The binder covers a mixed surface on a DksA C4-type domain-containing protein from Paenibacillaceae: strands bearing both acidic and basic side chains, a helix with exposed acids, and a neighbouring hydrophobic patch.

The target: MMHKQEELLQRFPWAESKDGNGCGRGHLAPCWCGDGWYTLIYSMFEEIENLFKAENRPMDIEVYEIKEKYGEMRVSIGSSLREVYNIVDTYEQRSSEVCEECGEKGKIRDNNGWLSAHCDSCYQKHIG

The starting antibody Fv: VH: QITLKESGPTLVKPTQTLTLTCTFSGFSRSERVLLASWIRQPPGKALEWLASITRHDIKFYNPSLKSRLTVTKDTSKNQVVLTMTNMDPVDTATYYCARLDGDGKTYWGQGTLVTVSS VL: DIQMTQSPSSLSTSVGDRVTITCRASQDVSNNLAWYQQKPGKAPKLLIYDATRLNSGVASRFSGSGSGTDFTFTISSLQPEDVATYFCQQEIPYHQTFGQGTKLEIK

Predicted starting complex, target first:
């Protein structure tokens, strides 16, 4: 959703993609976007920002892309601080338990071979 | 780096069942395996996907071969196992395992040639 | 099932030339497309992942572009060591499919 991406980039201007490809076409592209992961991404960016603040370092970081793949969030990022990758890994793993649509607790679902993370309620809507 | 190794018989008689094991180890920015796959390549031909298994134990099979294939994993041994029943000479191929990792990249084993002949 | 149509099937050109290979997916795969190089008797070598991202250790003369259904792989200046078969792979949806390959040779 462009609205949610704009909110993220307003709060975290350092997260604007520089490479312009895929889901990172200058911005966090909607191709990954269920609104349900907004809070997860917000918390991840906040934790990264706090890491640079604690290290007294400028935000020397590039976010290339955030997308969904096989029901999980995937974050492509470049950083001079190794701990950023540990933060990203943590949030990518958590995303499999967060409903991509509504943000409530969810799990990986198989909808005719298309994997997604959904709560029971949202999954029932998808299957019918 | 991440390494994958296929193991199993290199010669199989027609009608026999082939069992191949992929063992993986190594280091990555992400330690999680998103998807493990089996792919084969007949001599001189294109690659053909056979089966995949996700870290959540969800399994996918090539529809044309589904009745003959089973994929399983043993996370404690870092292994993925392919079983293919009723082997035929046309199934002669190099069999690869591959792993899509948390870094977005797919890593391949070296492959093992399986010859099916009487 | 998502079909990958790759072209050309073979290409013979000179050292230093620009090489362009295309793949078309029968359905939208977003940027979930990879490009591989394969030499005889060897496993595929990943060159490009997520349609455009260069794998570590891969020469900068290799590049990828596109999203959705139309994808292009480019070698900006062909080198002798680039003689190989190149193919694409889509990783979405649940079953993967591969292009038939492009055999690249030096004139």
């Amino acid at each position: 959703m462009m609205h949610k991406q704009e909110e993220l980039l307003q709060r975290f201007p350092w997260a604007e993609s520089k490479d312009g490809n895929g889901c990172g076409r200058g911005h966090l592209a909607p191709c990954w976007c269920g609104d349900g992961w907004y809070t997860l991404i917000y918390s991840m960016f906040e934790e990264i920002e706090n890491l640079f603040k604690a290290e007294n370092r400028p935000m020397d970081i590039e976010v290339y892309e955030i997308k969904e793949k096989y029901g999980e969030m995937r974050v492509s990022i470049g950083s001079s601080l190794r701990e950023v990758y540990n933060i990203v890994d943590t949030y990518e793993q958590r995303s499999s338990e967060v409903c991509e649509e509504c943000g409530e607790k969810g799990k990986i679902r198989d909808n005719n071979g298309w994997l997604s993370a959904h709560c029971d309620s949202c999954y029932q809507k998808h299957i019918g | 780096q991440i390494t994958l190794k296929e193991s199993g018989p290199t010669l199989v008689k027609p009608t026999q069942t082939l069992t191949l094991t992929c063992t993986f180890s190594g280091f990555s920015r992400s330690e999680r395996v998103l998807l493990a796959s089996w792919i084969r390549q007949p001599p001189g031909k294109a690659l053909e996907w056979l089966a995949s298994i996700t870290r959540h134990d969800i399994k996918f099979y090539n529809p044309s071969l589904k009745s003959r294939l089973t994929v399983t994993k043993d996370t404690s041994k870092n292994q993925v196992v392919l079983t293919m029943t009723n082997m035929d000479p046309v199934d002669t191929a190099t069999y690869y395992c591959a792993r899509l990792d948390g870094d977005g990249k797919t890593y391949w084993g070296q492959g093992t040639l399986v010859t099916v002949s009487s | 099932d998502i079909q990958m149509t790759q072209s050309p099937s073979s290409l013979s050109t000179s050292v230093g030339d620009r090489v362009t290979i295309t793949c078309r997916a029968s359905q939208d795969v977003s940027n979930n497309l990879a490009w591989y190089q394969q030499k005889p008797g060897k496993a595929p070598k990943l060159l490009i992942y997520d349609a455009t991202r260069l794998n570590s250790g891969v020469a900068s003369r290799f590049s990828g572009s596109g999203s959705g259904t139309d994808f292009t792989f480019t070698i900006s200046s062909l080198q002798p060591e680039d003689v190989a078969t190149y193919f694409c792979q889509q990783e979405i949806p649940y079953h993967q499919t591969f292009g038939q390959g492009t055999k690249l040779e030096i004139k």

Every structure and outcome here comes from computation, with no laboratory measurement behind it. H: and L: mark the binder's heavy and light chains, each numbered sequentially, and unprefixed residues belong to the target. Each trial modifies the template, the best design so far.

## Trial 1: Two light-chain loops

Judge L:R53S with L:P93A: does predicted binding drop?

Result: Yes, it drops. CDR-L2 loses a charge and CDR-L3 a rigid proline, but neither template nor variant is placed reliably on the target, so contacts cannot say why.

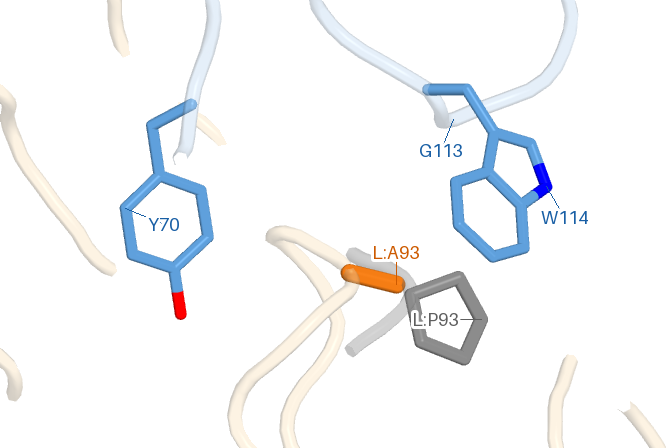
L:P93A, old side chain gray and new orange, with target residues Y70, G113 and W114 in blue. In every panel, a dashed line is a polar contact in that particular model; the discussion ignores those that don't recur across predictions.

## Trial 2: Two arginines

True or false: H:R55Y with L:R53E would outperform the template.

Result: False, it is predicted to underperform. One arginine becomes aromatic and the other acidic. Losing positive charge may matter, but there is no dependable pose to check.

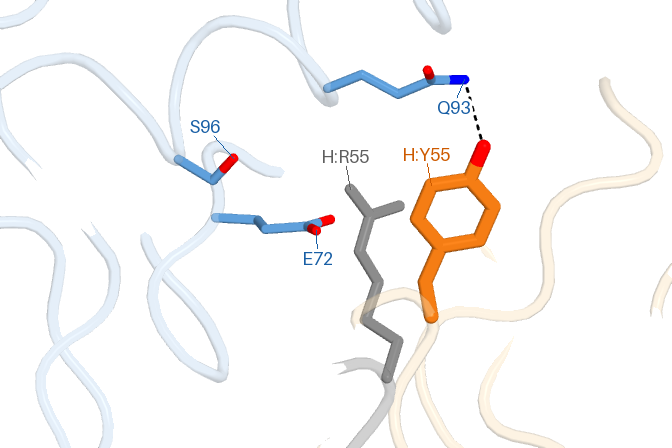
H:R55Y with E72, Q93 and S96.

## Trial 3: Neutral replacements

Is H:R32N with L:R53Y an upgrade or a downgrade?

Result: A predicted downgrade, again with no trustworthy contacts. Every variant so far replaces L:R53, but never alone, so we cannot single it out.

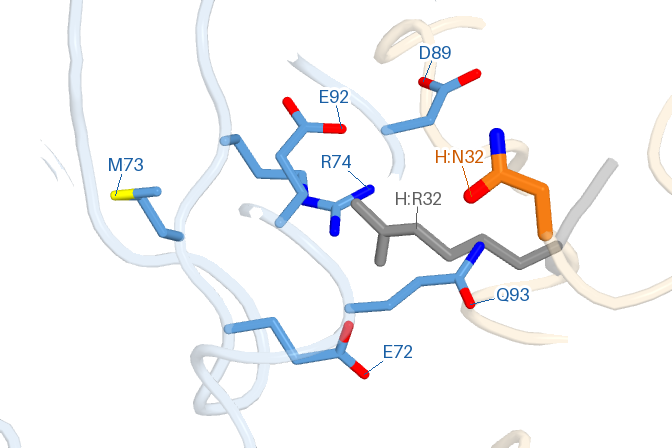
H:R32N with E72, D89, E92 and Q93.

## Trial 4: One methyl group

Can you say whether the binder attaches better after H:G102A?

Result: No, it is modelled to attach about as before. Unlike the template, the variant can be placed, but its CDR-H3 alanine only grazes R74, D89 and E92. We keep the starting design.

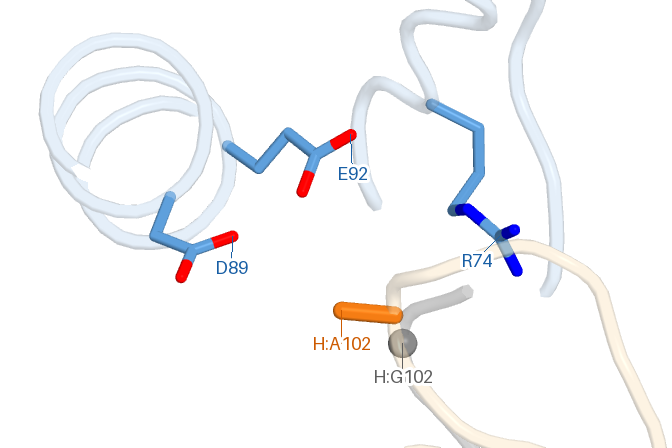
H:G102A with R74, D89 and E92.

## Trial 5: A ring in CDR-H2

Were the binder to carry H:I58F, how would it fare?

Result: Likely better, by prediction. The complex now has a well-defined pose, with H:F58 resting against I108, D110 and L115. A broad ring plausibly covers this largely hydrophobic patch better than isoleucine does. This variant becomes the template.

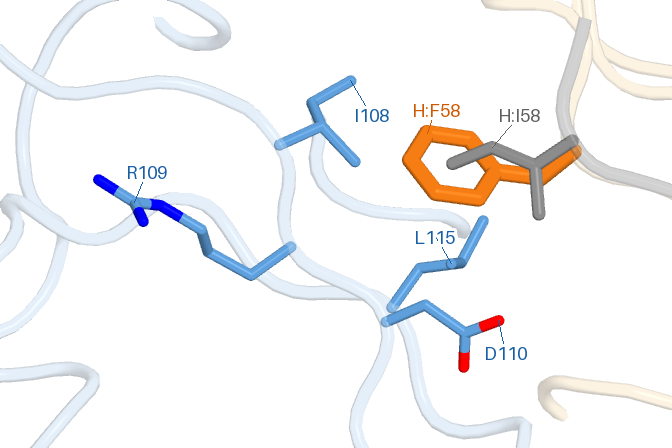
H:I58F with I108, R109, D110 and L115.

## Trial 6: Tryptophan in CDR-L3

Would you expect L:E91W to raise or lower binding?

Result: Lower it, and sharply, in the prediction. L:E91 lies against K69 and forms a salt bridge with it, whereas the variant has no reliable pose. Both the lost charge and the added bulk could be responsible.

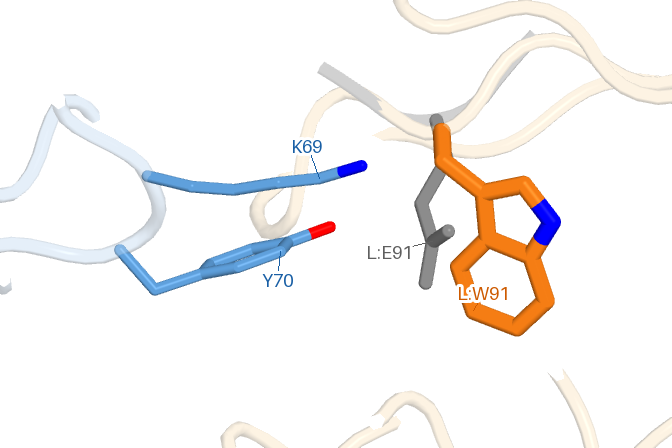
L:E91W laid onto the template's pose, with K69 and Y70.

## Trial 7: Branched side chains

Judge H:F58V with L:R53I: does predicted binding drop?

Result: Yes, steeply. In the template, H:F58 covers I108, D110 and L115 while L:R53 leans on Y64. With both replaced, the pose becomes uncertain. Valine probably reaches too little of the patch, consistent with trial 5, though L:R53I may share the blame.

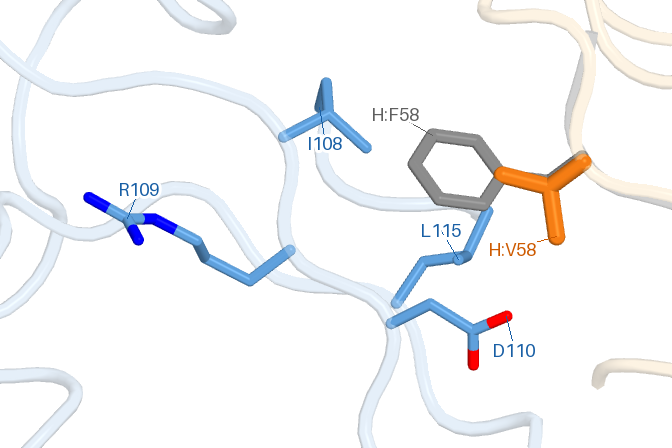
H:F58V with I108, R109, D110 and L115.

## Trial 8: Leucine in CDR-L1

True or false: L:N32L would outperform the template.

Result: False, it is predicted to fall far behind. L:N32 hydrogen-bonds to K67 and K69. Leucine is similar in size but cannot accept those bonds, which may be why the binder no longer finds a clear position.

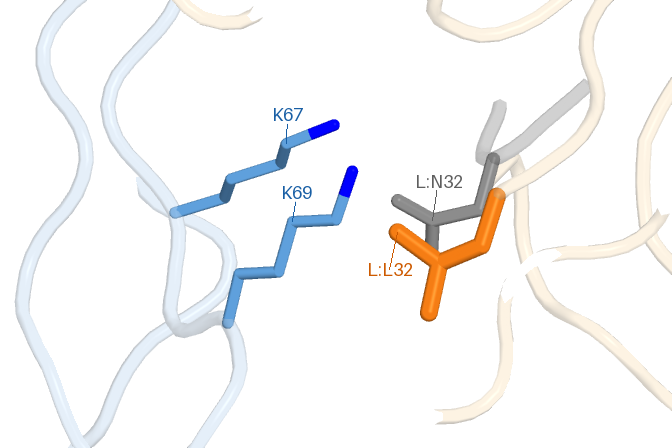
L:N32L with K67 and K69.

## Trial 9: An acid and a serine

Is L:N31D with L:Y94S an upgrade or a downgrade?

Result: Neither; the prediction is a sideways move. L:N31 hydrogen-bonds to E65 and K67. Aspartate forms a salt bridge with K67 but sits near the negative E65, so attraction and repulsion may cancel. L:S94 keeps the tyrosine's contact with G113. The template stays.

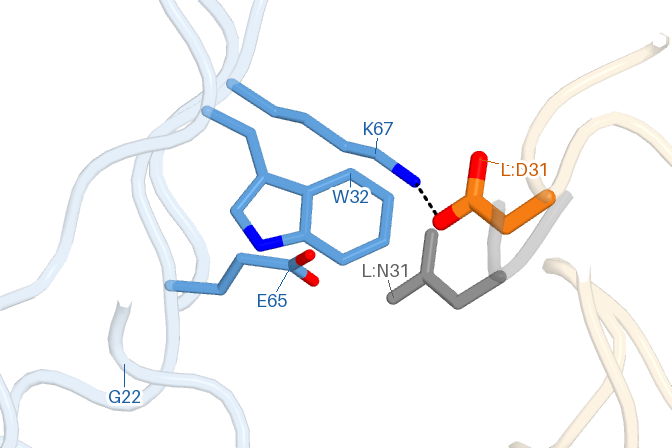
L:N31D with G22, W32, E65 and K67.

## Trial 10: Both ends of CDR-H1

Does the binder attach better after H:R29L and H:L34H?

Result: No, computed binding is about as before. Leucine gives up the contact of H:R29 with Y85. Where H:L34 only brushes E72, histidine presses against E72 and E92 and hydrogen-bonds to E92. The pose shifts and salt bridges rearrange, with gains apparently balancing losses. Neither substitution is kept.

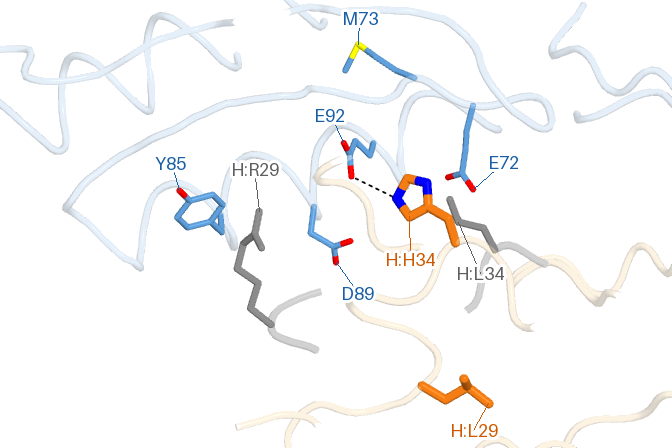
H:R29L and H:L34H with E72, Y85, D89 and E92.

## Trial 11: Adjacent asparagines

Were the binder to carry L:N31R and L:N32W, how would it fare?

Result: Far worse, the prediction says. The two asparagines together hydrogen-bond to E65, K67 and K69, and their replacement leaves no credible pose. A positive charge and a bulky ring probably sit poorly beside these lysines.

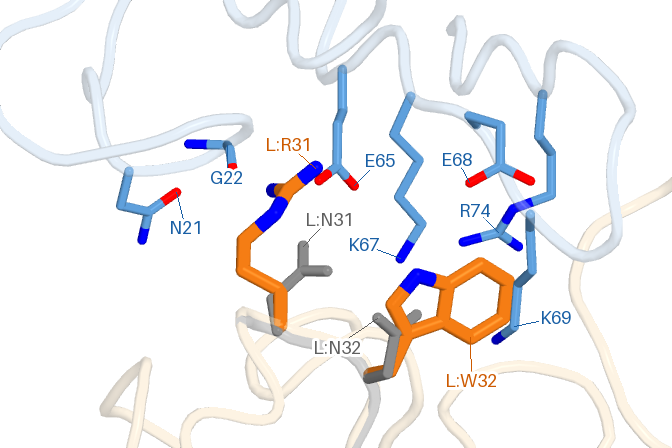
L:N31R and L:N32W laid onto the template's pose, with E65, K67, K69 and R74.

## Trial 12: Each chain's first loop

Would H:E31R with L:S30G be expected to raise or lower binding?

Result: Raise it, most likely. Neither original residue touches the target steadily, and the new ones hardly do: H:R31 skims D89, and L:G30 the target's W32. Elsewhere, H:R29 gains a hydrogen bond to Y85, and L:E91 a backbone hydrogen bond with K69. The predicted benefit may be indirect, or reflect a more suitable charge near the acidic helix. Both substitutions enter the template.

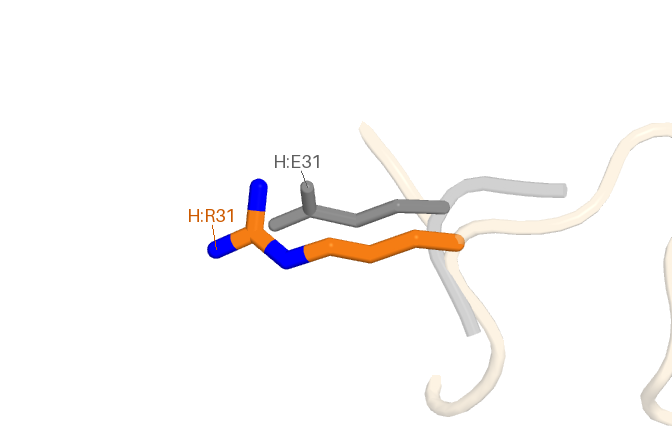
H:E31R, with no target residue close enough to be drawn.

## Trial 13: Two histidines

Judge H:R32H with H:R55H: does predicted binding drop?

Result: Yes, it drops. H:R32 forms salt bridges with E72, D89 and E92, and H:R55 with E72. H:H32 instead offers hydrogen bonds to E72 and D89, while H:H55 scarcely reaches E72. Shorter, mostly neutral histidines seem a poorer match for these acids, even though H:R31 picks up a salt bridge with E92.

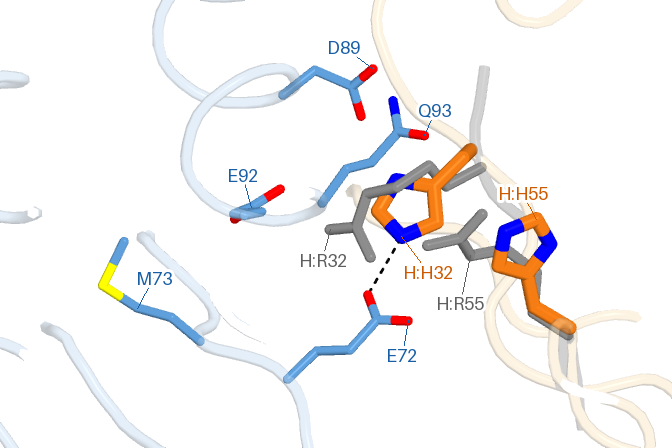
H:R32H and H:R55H with E72, D89, E92 and Q93.

## Trial 14: An amide and a serine

True or false: L:E91Q with L:Y94S would outperform the template.

Result: False, it is expected to underperform. Glutamine exchanges the salt bridge and backbone hydrogen bond with K69 for a backbone hydrogen bond with Y70. L:S94 still meets G113. Since trial 9 tolerates that serine, the lost charge is the likelier cause, though it is not tested alone.

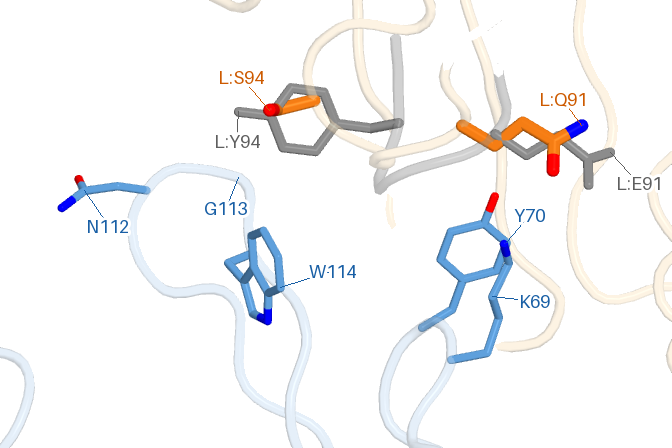
L:E91Q and L:Y94S with K69, Y70, G113 and W114.

## Trial 15: Larger heavy-chain residues

Is H:H56Y with H:G102N an upgrade or a downgrade?

Result: A predicted downgrade. Tyrosine retains the histidine's hydrogen bond to E72 and contact with I108, and adds packing against E72 and S96. Asparagine hydrogen-bonds to E92, which glycine only grazes. However, H:R29 and H:S30 lose their hydrogen bonds to Y85 and D89, and H:R32 its packing against E92. These losses in CDR-H1 may outweigh the local gains.

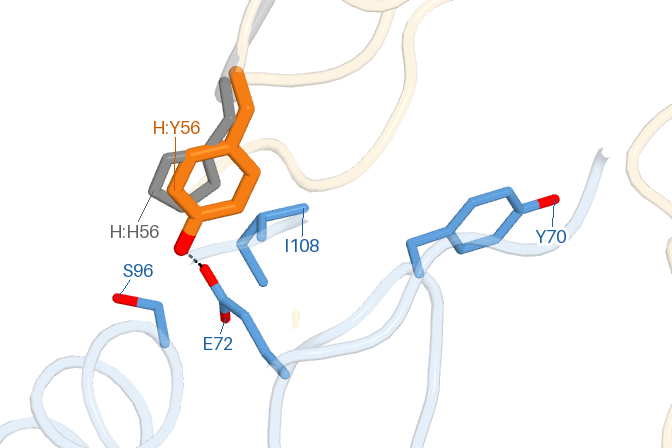
H:H56Y with Y70, E72, S96 and I108.

## Trial 16: A ring and an acid

Can you say whether the binder attaches better after L:G30W and L:N32D?

Result: Yes, it is modelled to attach better. Where glycine merely skims the target's W32, tryptophan settles against W114. L:D32 turns the asparagine's hydrogen bonds with K67 and K69 into salt bridges, adding complementary charge at nearly the same size. L:Y94 also gains contacts with Y70 and L115. Either substitution could drive the improvement, and both join the template.

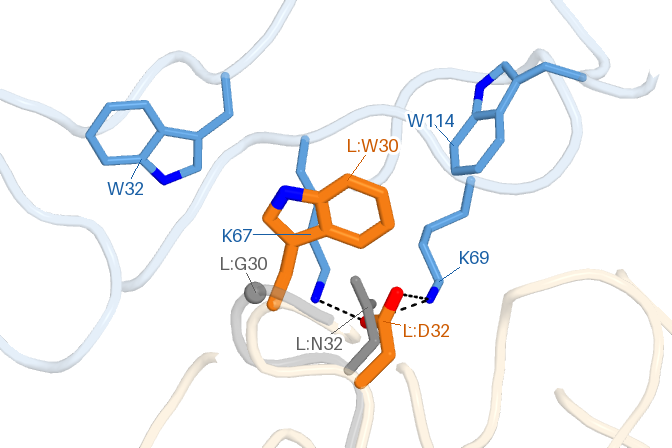
L:G30W and L:N32D with the target's W32, K67, K69 and W114.

## Trial 17: Threonine in CDR-L2

Were the binder to carry L:D50T, how would it fare?

Result: Far worse than the template, by prediction. L:D50 lies near the like-charged E65 but forms salt bridges with K67 and R74, whereas threonine only brushes R74. L:W30 also loses W114, and L:R53 its salt bridge with D19. The aspartate's attractions appear to count for much more than its repulsion.

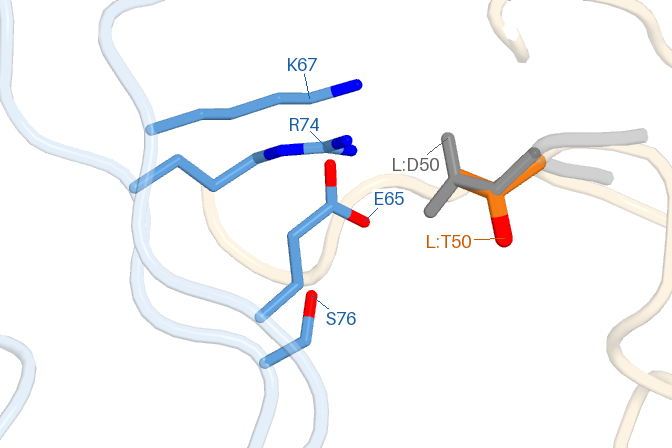
L:D50T with E65, K67, R74 and S76.

## What this target wants

The best design comes from trial 16: VH: QITLKESGPTLVKPTQTLTLTCTFSGFSRSRRVLLASWIRQPPGKALEWLASITRHDFKFYNPSLKSRLTVTKDTSKNQVVLTMTNMDPVDTATYYCARLDGDGKTYWGQGTLVTVSS VL: DIQMTQSPSSLSTSVGDRVTITCRASQDVWNDLAWYQQKPGKAPKLLIYDATRLNSGVASRFSGSGSGTDFTFTISSLQPEDVATYFCQQEIPYHQTFGQGTKLEIK

It differs from the start by H:E31R, H:I58F, L:S30W (by way of glycine) and L:N32D. It ranks far above the start in predicted binding, with a confidently modelled interface.

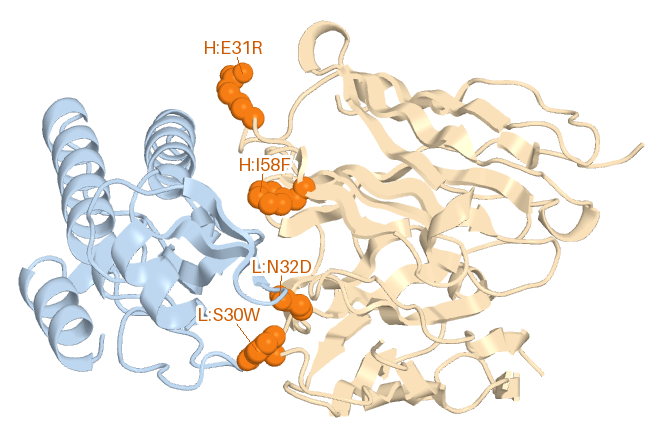
The whole final complex, target pale blue and binder pale orange, with side chains that differ from the start as orange spheres.

The predictions favor matching charge patch by patch. The acids E72, D89 and E92 suit long, positive side chains, supplied by H:R32 and H:R55. The basic K67, K69 and R74 suit the carboxylates of L:D32, L:D50 and L:E91. Between E65 and K67, neutral L:N31 can hydrogen-bond to both.

On the hydrophobic patch they favor aromatic rings, most clearly H:F58 against I108 and L115. L:W30 and L:Y94 add contacts around W114, although neither is tested alone.

They argue against removing those charges, placing hydrophobic or bulky residues against the lysines, or shrinking H:F58. They also suggest caution with new contacts that come at the expense of CDR-H1's hydrogen bonds to Y85 and D89.